The binder covered a surface of a bacterial Clan AA aspartic protease formed mostly by strands. On the target, Val, Leu and Tyr side chains made a hydrophobic patch there, bordered by charged residues, several loops and a little helix.

Target sequence: MISGSVRNREAIIEIEVSAPGQPPQQVAAVIDTGYNGYLTLPGQLVTALRLPFVGHRRGTLADGSVTRLDVYLATVPWHGHPKEVLISQAAGAPLIGMSLLDGSRMTVDVVDGGDVTIDELP

Starting binder, a 124-residue nanobody (VHH): QVQLQESGGGLVQAGGSLRLSCAASEHTSSIDNMGWFRQAPGKEREFVAAILLGEDFRYYADSVKGRFTISRDNAKRTQYLQMSSLKPEDTAVYYCAAQRRGSFFRRASEYDYWGQGTQVTVSS

Backbone model:
């Protein structure tokens, strides 16, 4: 069971993110069901984690314009097992998207300090 | 129960091109990733390329990056591997594979469905 809490009207969990041959780091990430990718990280974290670059993808900015986002590869423990995930570099808080949540049941008590739980579907 | 069938292998001279096809027996929305692997005589099966369907993202092994292109025609339930600038070290049996909810898209052991393989031989 993965758990976290609601703060400032955001559902936040802590995840471990690592690159090959590097120690993992704890990352607080906001769950964003409107994001269809795996995980976004700001450039400072991508650099600090020494994540390997693996390509580009298209992204839409807040003003609606389309841009290229740099994509990196990381490993995240998810439901007790390591999982390879694509990291899209984007400014702002780390975001967890629907690709990482796939196969999970998420329960959120939407109040300050409310519980966030993520369970694996059978 | 997805059955995968490769075609398009053959003998080609170094510097040449081939296009491999992989047709799926049925549509399924439970597949996360489609991949290509290859196995040369006396070697372990190695990762070549994959399409991560949820991200619509194409990933390539370093040894083939810039020379191989993976693509998919959803209407035909077929994926393709366009191989260009072929080298003798590309000689292998090429396998198409599909992965349901795997954790590692580059690991052959994480793939659930496999084709029978198609031989590619690159002569010098």
């Amino acid at each position: 069971m993965i758990s976290g809490s609601v703060r400032n009207r955001e559902a936040i969990i802590e995840i471990e993110v690592s690159a090959p041959g590097q120690p993992p780091q704890q990352v607080a990430a906001v769950i964003d069901t409107g994001y269809n990718g795996y995980l976004t990280l700001p450039g400072q974290l991508v650099t600090a984690l020494r994540l390997p670059f693996v390509g580009h993808r298209r992204g839409t900015l807040a003003d609606g314009s389309v841009t290229r986002l740099d994509v990196y590869l990381a490993t995240v423990p998810w439901h007790g097992h390591p999982k390879e995930v694509l990291i899209s570099q984007a400014a702002g808080a780390p975001l967890i998207g629907m690709s990482l949540l796939d196969g999970s049941r998420m329960t959120v008590d939407v109040v300050d300090g409310g519980d966030v739980t993520i369970d694996e579907l059978p | 129960q997805v059955q995968l069938q490769e075609s398009g292998g053959g003998l080609v001279q170094a510097g040449g091109s081939l296009r491999l096809s992989c047709a799926a027996s049925e549509h399924t929305s439970s597949i996360d990733n489609m991949g290509w692997f290859r196995q040369a005589p006396g070697k372990e099966r190695e990762f070549v390329a994959a399409i991560l369907l949820g991200e619509d993202f194409r990933y390539y092994a370093d040894s083939v990056k810039g020379r191989f292109t993976i693509s998919r025609d959803n209407a035909k339930r077929t994926q393709y591997l366009q191989m260009s600038s072929l080298k003798p070290e590309d000689t292998a049996v090429y396998y198409c594979a599909a992965q349901r909810r795997g954790s590692f898209f580059r690991r052959a052991s994480e793939y659930d469905y496999w084709g029978q393989g198609t031989q590619v031989t690159v002569s010098s």

Numbering runs sequentially along each chain and follows no antibody scheme. All structures and effects on binding described here were predicted by computation, and none was measured. Each mutant was made from the best binder available at that point, called the parent sequence, and was compared with it.

## Mutant 1

The first mutant combined p.Leu52Asp in CDR2 with p.Arg101Pro and p.Arg106Asn in CDR3. Binder Leu52 had rested against target Leu86, while the two arginines had formed salt bridges with target Asp102 and Glu84, respectively. The mutant ranked far lower and was discarded. It could not be placed reliably on the target, plausibly because a hydrophobic contact and both charge pairs were removed at once.

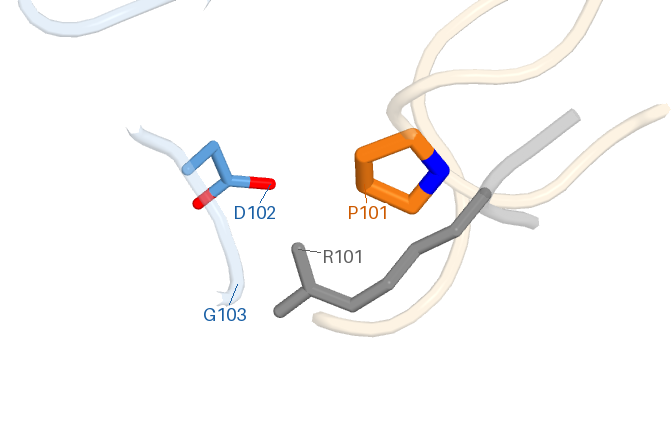
The p.Arg101Pro mutation is overlaid on the parent pose near target Asp102 and Gly103, with the old side chain gray, the new one orange and target residues blue. These views use one predicted model apiece and draw its polar contacts as dashes; the text goes by what most predictions agree on, which may be fewer bonds.

## Mutant 2

In CDR3, p.Phe104Ser replaced a ring that had lain against target Pro82 and Glu84. The modelled interaction got stronger, and this mutant became the parent sequence. The serine stayed against target Glu84 and added a hydrogen bond to it, suggesting that a small hydroxyl suited this acidic neighbor better than a bulky hydrophobe.

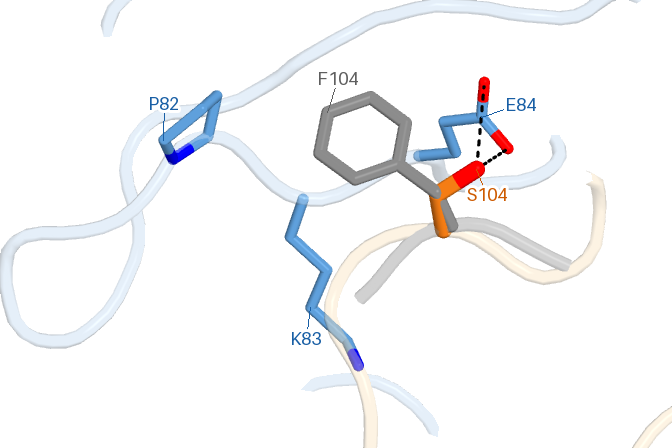
The p.Phe104Ser mutation is shown with target Pro82, Lys83 and Glu84.

## Mutant 3

The CDR2 mutation p.Phe57Arg exchanged a ring that had covered target Val54, Gly55, His56, Val71 and Leu86. Predicted binding was much weaker, so the parent sequence stood. No dependable binding arrangement emerged. A positive charge was probably ill suited to this largely nonpolar patch, which also lay near the target's own Arg57.

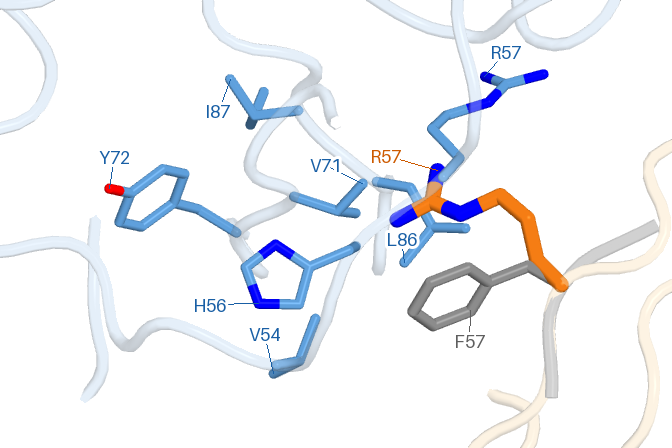
The p.Phe57Arg mutation is overlaid on the parent pose beside target Val54, Arg57, Val71 and Leu86.

## Mutant 4

This mutant carried p.Leu52Lys, p.Phe57Leu and p.Tyr59Trp in CDR2, plus p.Ser104Val in CDR3. Binder Leu52 and Phe57 had shared target Leu86, binder Tyr59 had touched target Val54 and Leu73, and the serine had hydrogen-bonded to target Glu84. The combination scored far below the parent sequence and was dropped. Its placement was uncertain, but adding a charge while reshaping the hydrophobic face may have spoiled the fit.

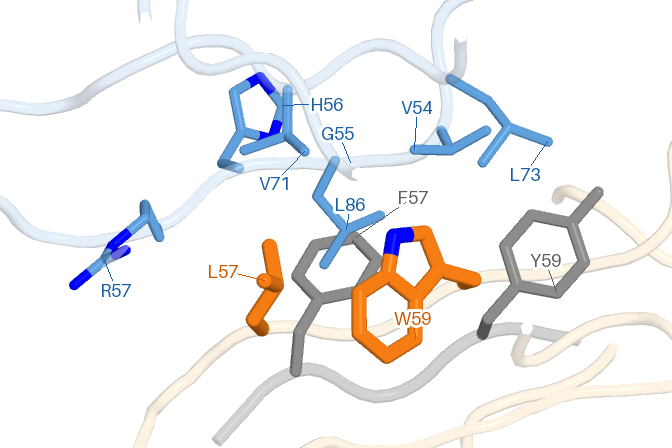
The p.Phe57Leu and p.Tyr59Trp mutations appear with target Val54, Val71, Leu73 and Leu86.

## Mutant 5

All three CDRs changed through p.Asp32Val, p.Tyr59Phe, p.Arg101Phe and p.Ser104Ala. Binder Asp32 had sat near the like-charged target Asp102, which the arginine had paired with. The tyrosine had contacted target Val54 and Leu73, and the serine target Glu84. Together the mutations were predicted to be strongly deleterious, and none was kept. With no credible complex to inspect, the lost salt bridge and serine hydrogen bond remained only possible causes.

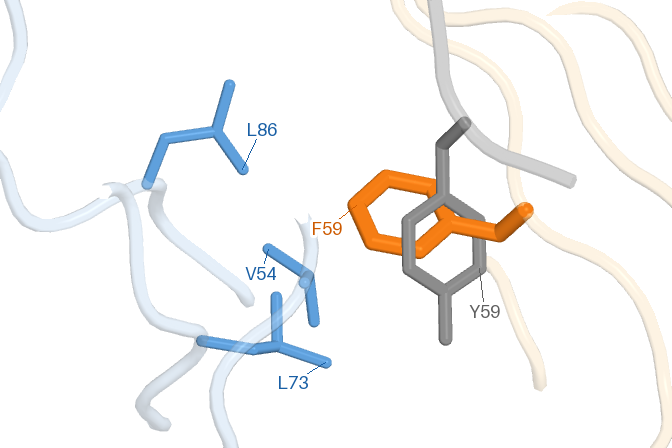
The p.Tyr59Phe mutation is shown beside target Val54, Leu73 and Leu86.

## Mutant 6

Here p.Phe57Ala and p.Tyr59Gln replaced the CDR2 rings on the hydrophobic patch, alongside p.Arg101Gly and p.Gly102Glu in CDR3. The arginine had contacted target Asp102 and Gly103, and the glycine backbone had hydrogen-bonded to target Lys83. The mutant ranked far lower and was set aside. Its contacts could not be assigned, although stripping away both aromatic surface and a salt bridge probably left too little to hold it.

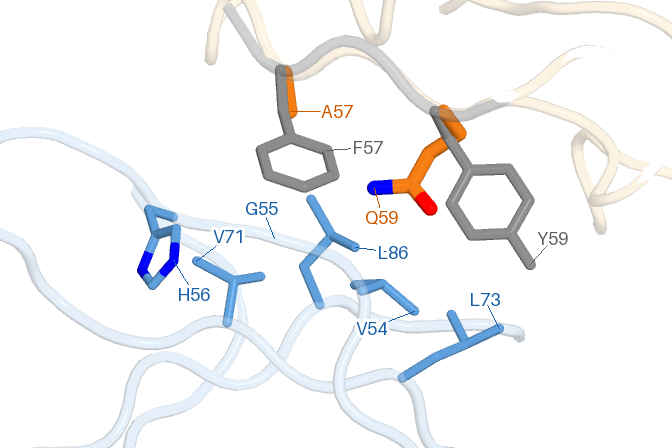
The p.Phe57Ala and p.Tyr59Gln mutations are overlaid on the parent pose with target Val54, Val71, Leu73 and Leu86.

## Mutant 7

The mutation p.Asp112Asn neutralized a CDR3 residue that had no lasting contact with the target. It was predicted to be neutral, and the parent sequence was retained. The asparagine also found no steady partner, so charge at this position appeared to matter little.

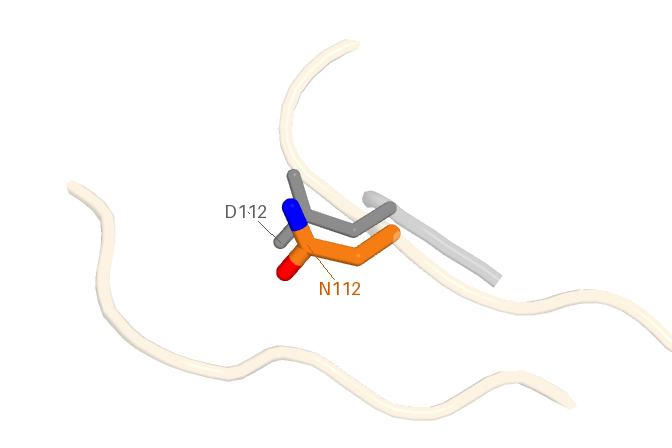
The p.Asp112Asn mutation is shown with no target residue near enough to draw.

## Mutant 8

With p.Phe57Tyr, a hydroxyl was added to the CDR2 ring that had spanned target Val54, Gly55, His56, Val71 and Leu86. The modelled interaction got weaker, and phenylalanine stayed. The tyrosine kept target Val71 and Leu86 but traded the stretch from Val54 to His56 for target Arg57. Making room for the polar hydroxyl may have displaced the ring, a milder mismatch than that of arginine.

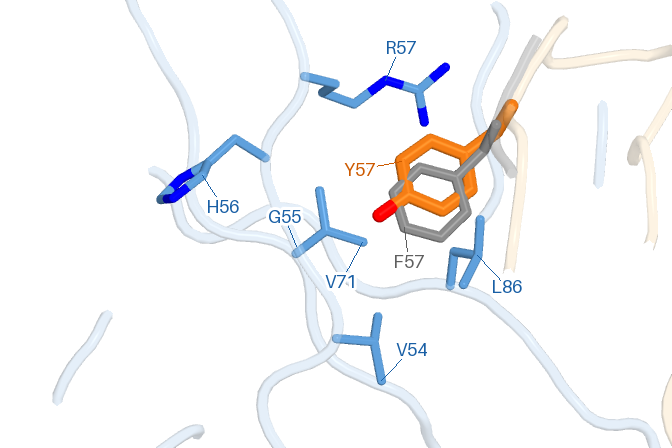
The p.Phe57Tyr mutation appears among target Val54, Gly55, His56, Arg57, Val71 and Leu86.

## Mutant 9

This mutant joined p.Gly54Val and p.Glu55Met in CDR2 with p.Glu110Ser at a CDR3 position off the interface. The glycine had grazed target Asn36 and Ser99. Binder Glu55 had lain against target Gly37, Tyr38 and Leu86, with a salt bridge to target Arg57 and hydrogen bonds to target Ser99 and the Tyr38 backbone. The mutant scored below the parent sequence and was not kept.

The methionine preserved the packing and touched target Arg57, but the polar bonds disappeared, as did one from binder Ser103 to the target Pro82 backbone. Neither the valine nor the new serine gained contacts, so these losses probably went uncompensated.

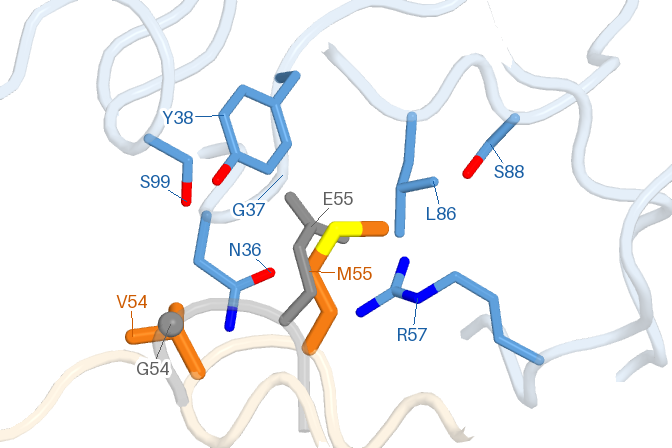
The p.Glu55Met and p.Gly54Val mutations are shown with target Asn36, Tyr38, Arg57, Leu86 and Ser99.

## Mutant 10

The mutations p.Phe57Thr, p.Gly102Ser and p.Ser104Val replaced the CDR2 ring on the hydrophobic patch and two CDR3 residues that had hydrogen-bonded to target Lys83 and Glu84. Predicted binding was far weaker, and the parent sequence remained. No trustworthy pose was obtained. Loss of the ring was a likely contributor, given its sensitivity in single mutants.

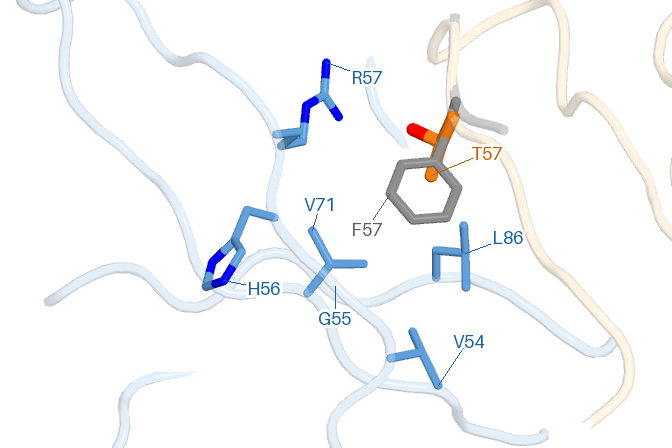
The p.Phe57Thr mutation is shown near target Val54, His56, Val71 and Leu86.

## Mutant 11

Within CDR3, p.Arg101Tyr was paired with p.Phe105Val. The arginine had formed a salt bridge with target Asp102, and the phenylalanine had leaned on target Leu73 and Glu84 while its backbone bonded to the latter. The pair was predicted to be highly deleterious and was rejected. The binding geometry was unresolved, and either the missing charge or the smaller hydrophobe could have been responsible.

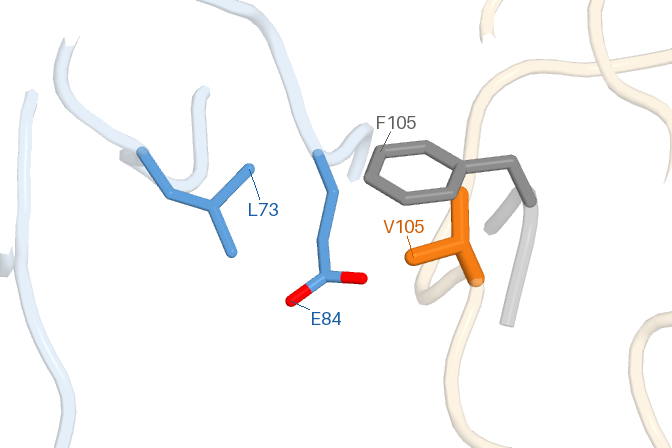
The p.Phe105Val mutation appears with target Leu73 and Glu84.

## Mutant 12

CDR2 received p.Leu52Ile, p.Gly54Lys and p.Glu55Met, and CDR3 received p.Ser103Pro. The leucine had touched target Leu86, the glycine had skimmed target Asn36 and Ser99, and the glutamate had bonded to target Tyr38, Arg57 and Ser99. The serine had hydrogen-bonded to the backbones of target Pro82 and Glu84. This mutant ranked higher and became the parent sequence.

Binder Ile52 reached target Tyr38 as well as Leu86, and binder Lys54 lay against target Ser99 and formed a salt bridge with target Asp102. The methionine contacted target Tyr38, Arg57, Val71 and Leu86, with a backbone hydrogen bond to that arginine. The proline kept the backbone bond to target Glu84, and binder Phe105 gained target Leu86. Broader packing and the new charge pair may have offset the lost glutamate, though no mutation was isolated.

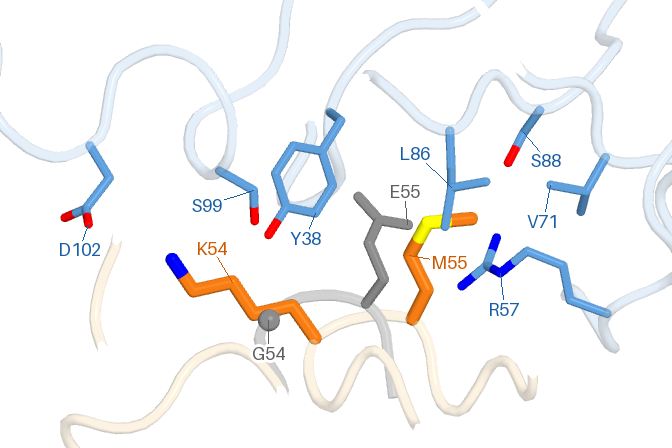
The p.Glu55Met and p.Gly54Lys mutations are shown with target Tyr38, Arg57, Val71, Leu86, Ser99 and Asp102.

## Mutant 13

The mutations p.Met55Trp and p.Phe105His altered the CDR2 methionine lying among target Tyr38, Arg57, Val71 and Leu86, and the CDR3 ring on target Leu73, Glu84 and Leu86. The modelled interaction got much weaker, and neither was kept. The complex was too uncertain to interpret, but tryptophan may have been too bulky or histidine too polar.

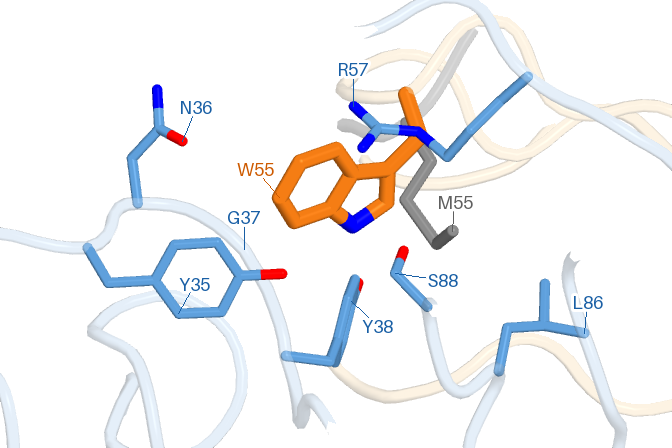
The p.Met55Trp mutation is overlaid on the parent pose near target Tyr38, Arg57 and Leu86.

## Mutant 14

In CDR3, p.Pro103Val changed a residue whose only contact had been a backbone hydrogen bond with target Glu84. The mutant scored about level with the parent sequence, which was retained. Valine kept that bond and also touched target His81 and Pro82, but the added contacts brought no evident benefit.

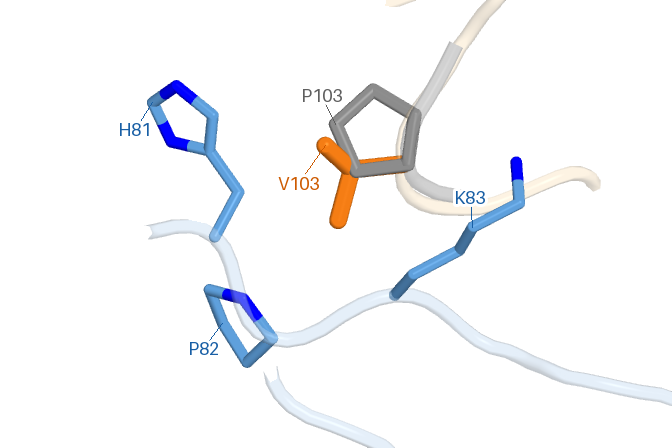
The p.Pro103Val mutation appears beside target His81, Pro82 and Lys83.

## Mutant 15

This mutant combined p.Thr28Ile and p.Asp32Asn in CDR1 with p.Lys54Val in CDR2. The threonine had lacked a steady partner, the aspartate had sat close to target Asp102, and the lysine had paired with that same acid and touched target Ser99. The set was predicted to be beneficial and was carried forward. Binder Asn32 hydrogen-bonded to target Asp102, binder Val54 rested on target Asn36, and the isoleucine stayed clear of the interface. Relief of charge repulsion may have outweighed the lost salt bridge, although the contributions were not separated.

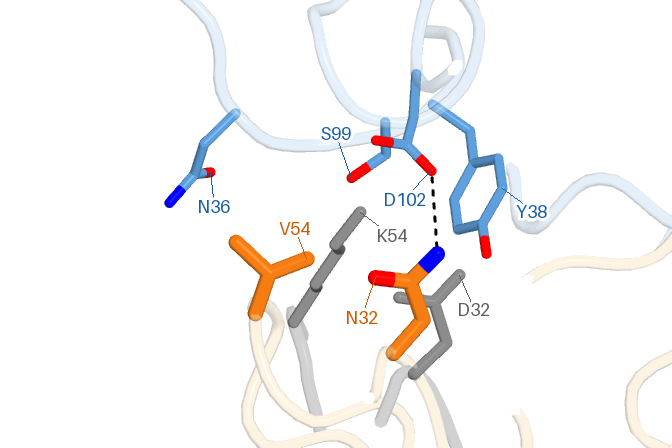
The p.Lys54Val and p.Asp32Asn mutations are shown with target Asn36, Tyr38, Ser99 and Asp102.

## Mutant 16

Aromatic rings entered CDR2 and CDR3 through p.Ile52Phe and p.Pro103Tyr. In the parent sequence, the isoleucine had touched only target Leu86, and the proline had made its backbone bond with target Glu84. Predicted binding was stronger, and both mutations were adopted.

Binder Phe52 spanned target Tyr38 and Leu86. Binder Tyr103 kept the backbone bond, lay along target His81 and Lys83, and hydrogen-bonded to target Glu120. Binder Met55 regained target Val71 and its backbone bond to target Arg57, while binder Asn32 lost its bond to target Asp102. The longer reach of one or both rings probably explained the gain.

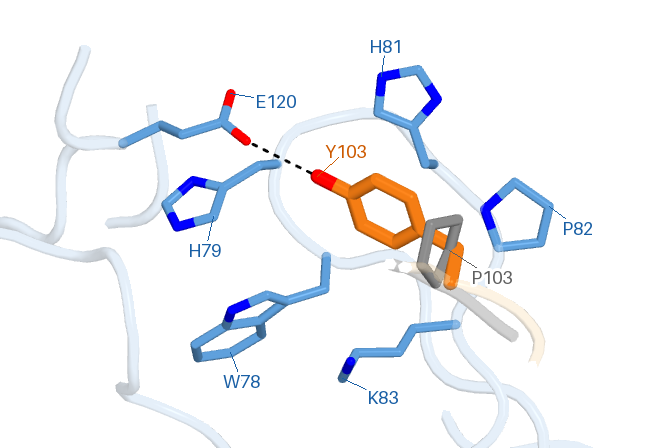
The p.Pro103Tyr mutation is shown with target Trp78, His81, Lys83 and Glu120.

## Mutant 17

The CDR2 mutation p.Asp56His replaced a residue that had only brushed target Arg57. Predicted binding was essentially unchanged, and the parent sequence stood. The histidine made no persistent contact, consistent with a peripheral position. Binder Met55 lost target Val71 and binder Phe105 lost target Leu86, at no apparent cost.

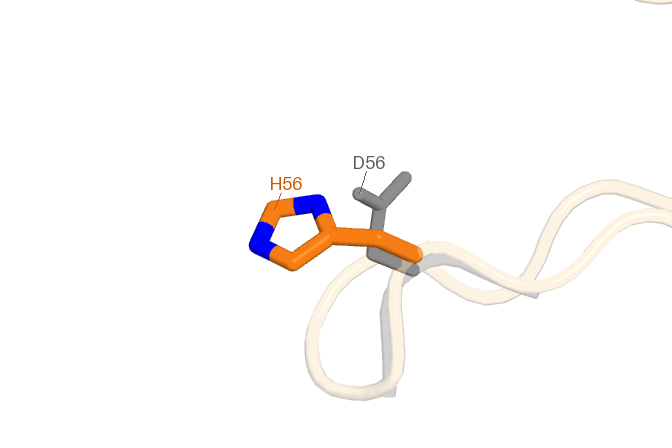
The p.Asp56His mutation is shown with no target residue within drawing distance.

## Mutant 18

CDR3 was altered by p.Tyr103Asn, p.Phe105Arg and p.Arg106Lys. The tyrosine had engaged target His81, Lys83, Glu84 and Glu120, the phenylalanine had covered target Leu73, Glu84 and Leu86, and the arginine had paired with target Glu84. The mutant ranked far lower and was discarded.

Binder Asn103 no longer reached target His81 or Glu120, and binder Lys106 scarcely met target Glu84. Binder Arg105 formed a salt bridge with that glutamate but left both leucines and approached the like-charged target Lys83. The new charge pair and a restored bond from binder Asn32 to target Asp102 apparently could not repay these losses.

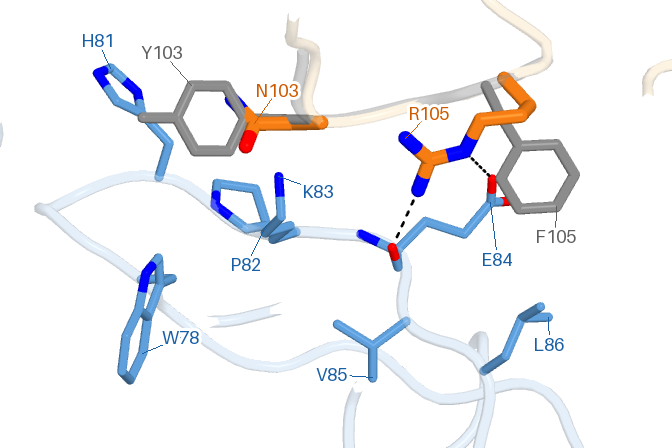
The p.Tyr103Asn and p.Phe105Arg mutations appear with target His81, Lys83, Glu84 and Leu86.

## The resulting design

Mutant 16 was the best overall, ranking far above the starting nanobody with a confidently predicted interface. Relative to the start, it carried p.Thr28Ile, p.Asp32Asn, p.Leu52Phe, p.Gly54Val, p.Glu55Met, p.Ser103Tyr and p.Phe104Ser. In the final model, binder Asn32 hydrogen-bonded to target Tyr38.

Final sequence: QVQLQESGGGLVQAGGSLRLSCAASEHISSINNMGWFRQAPGKEREFVAAIFLVMDFRYYADSVKGRFTISRDNAKRTQYLQMSSLKPEDTAVYYCAAQRRGYSFRRASEYDYWGQGTQVTVSS

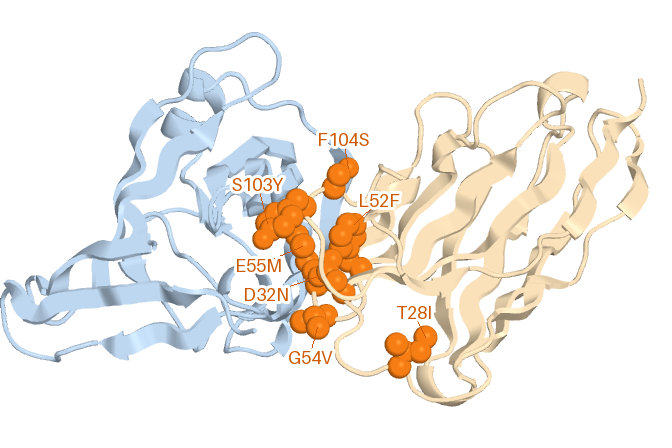
The whole final complex is shown with the target pale blue, the binder pale orange and the side chains that differ from the start as orange spheres.

The predictions favored a nonpolar cover for target Tyr38, Val54, Val71, Leu73 and Leu86, supplied by binder Phe52, Met55, Phe57, Tyr59 and Phe105. Evidence was clearest for binder Phe57, where even tyrosine ranked lower. Binder Val54 and Met55 seemed to depend on their surroundings, since both also appeared in a lower-ranking mutant.

Along the polar border, the models favored CDR3 backbone hydrogen bonds to target Lys83 and Glu84, a small hydroxyl at binder position 104, and a tyrosine at 103 reaching target Glu120. They also favored keeping binder Arg101 and Arg106 opposite target Asp102 and Glu84, with a neutral amide at binder position 32. The changes to avoid were charged or polar replacements for binder Phe57 and, on the evidence of combined mutations only, charge at binder position 52, loss of the ring at 105 and removal of either arginine.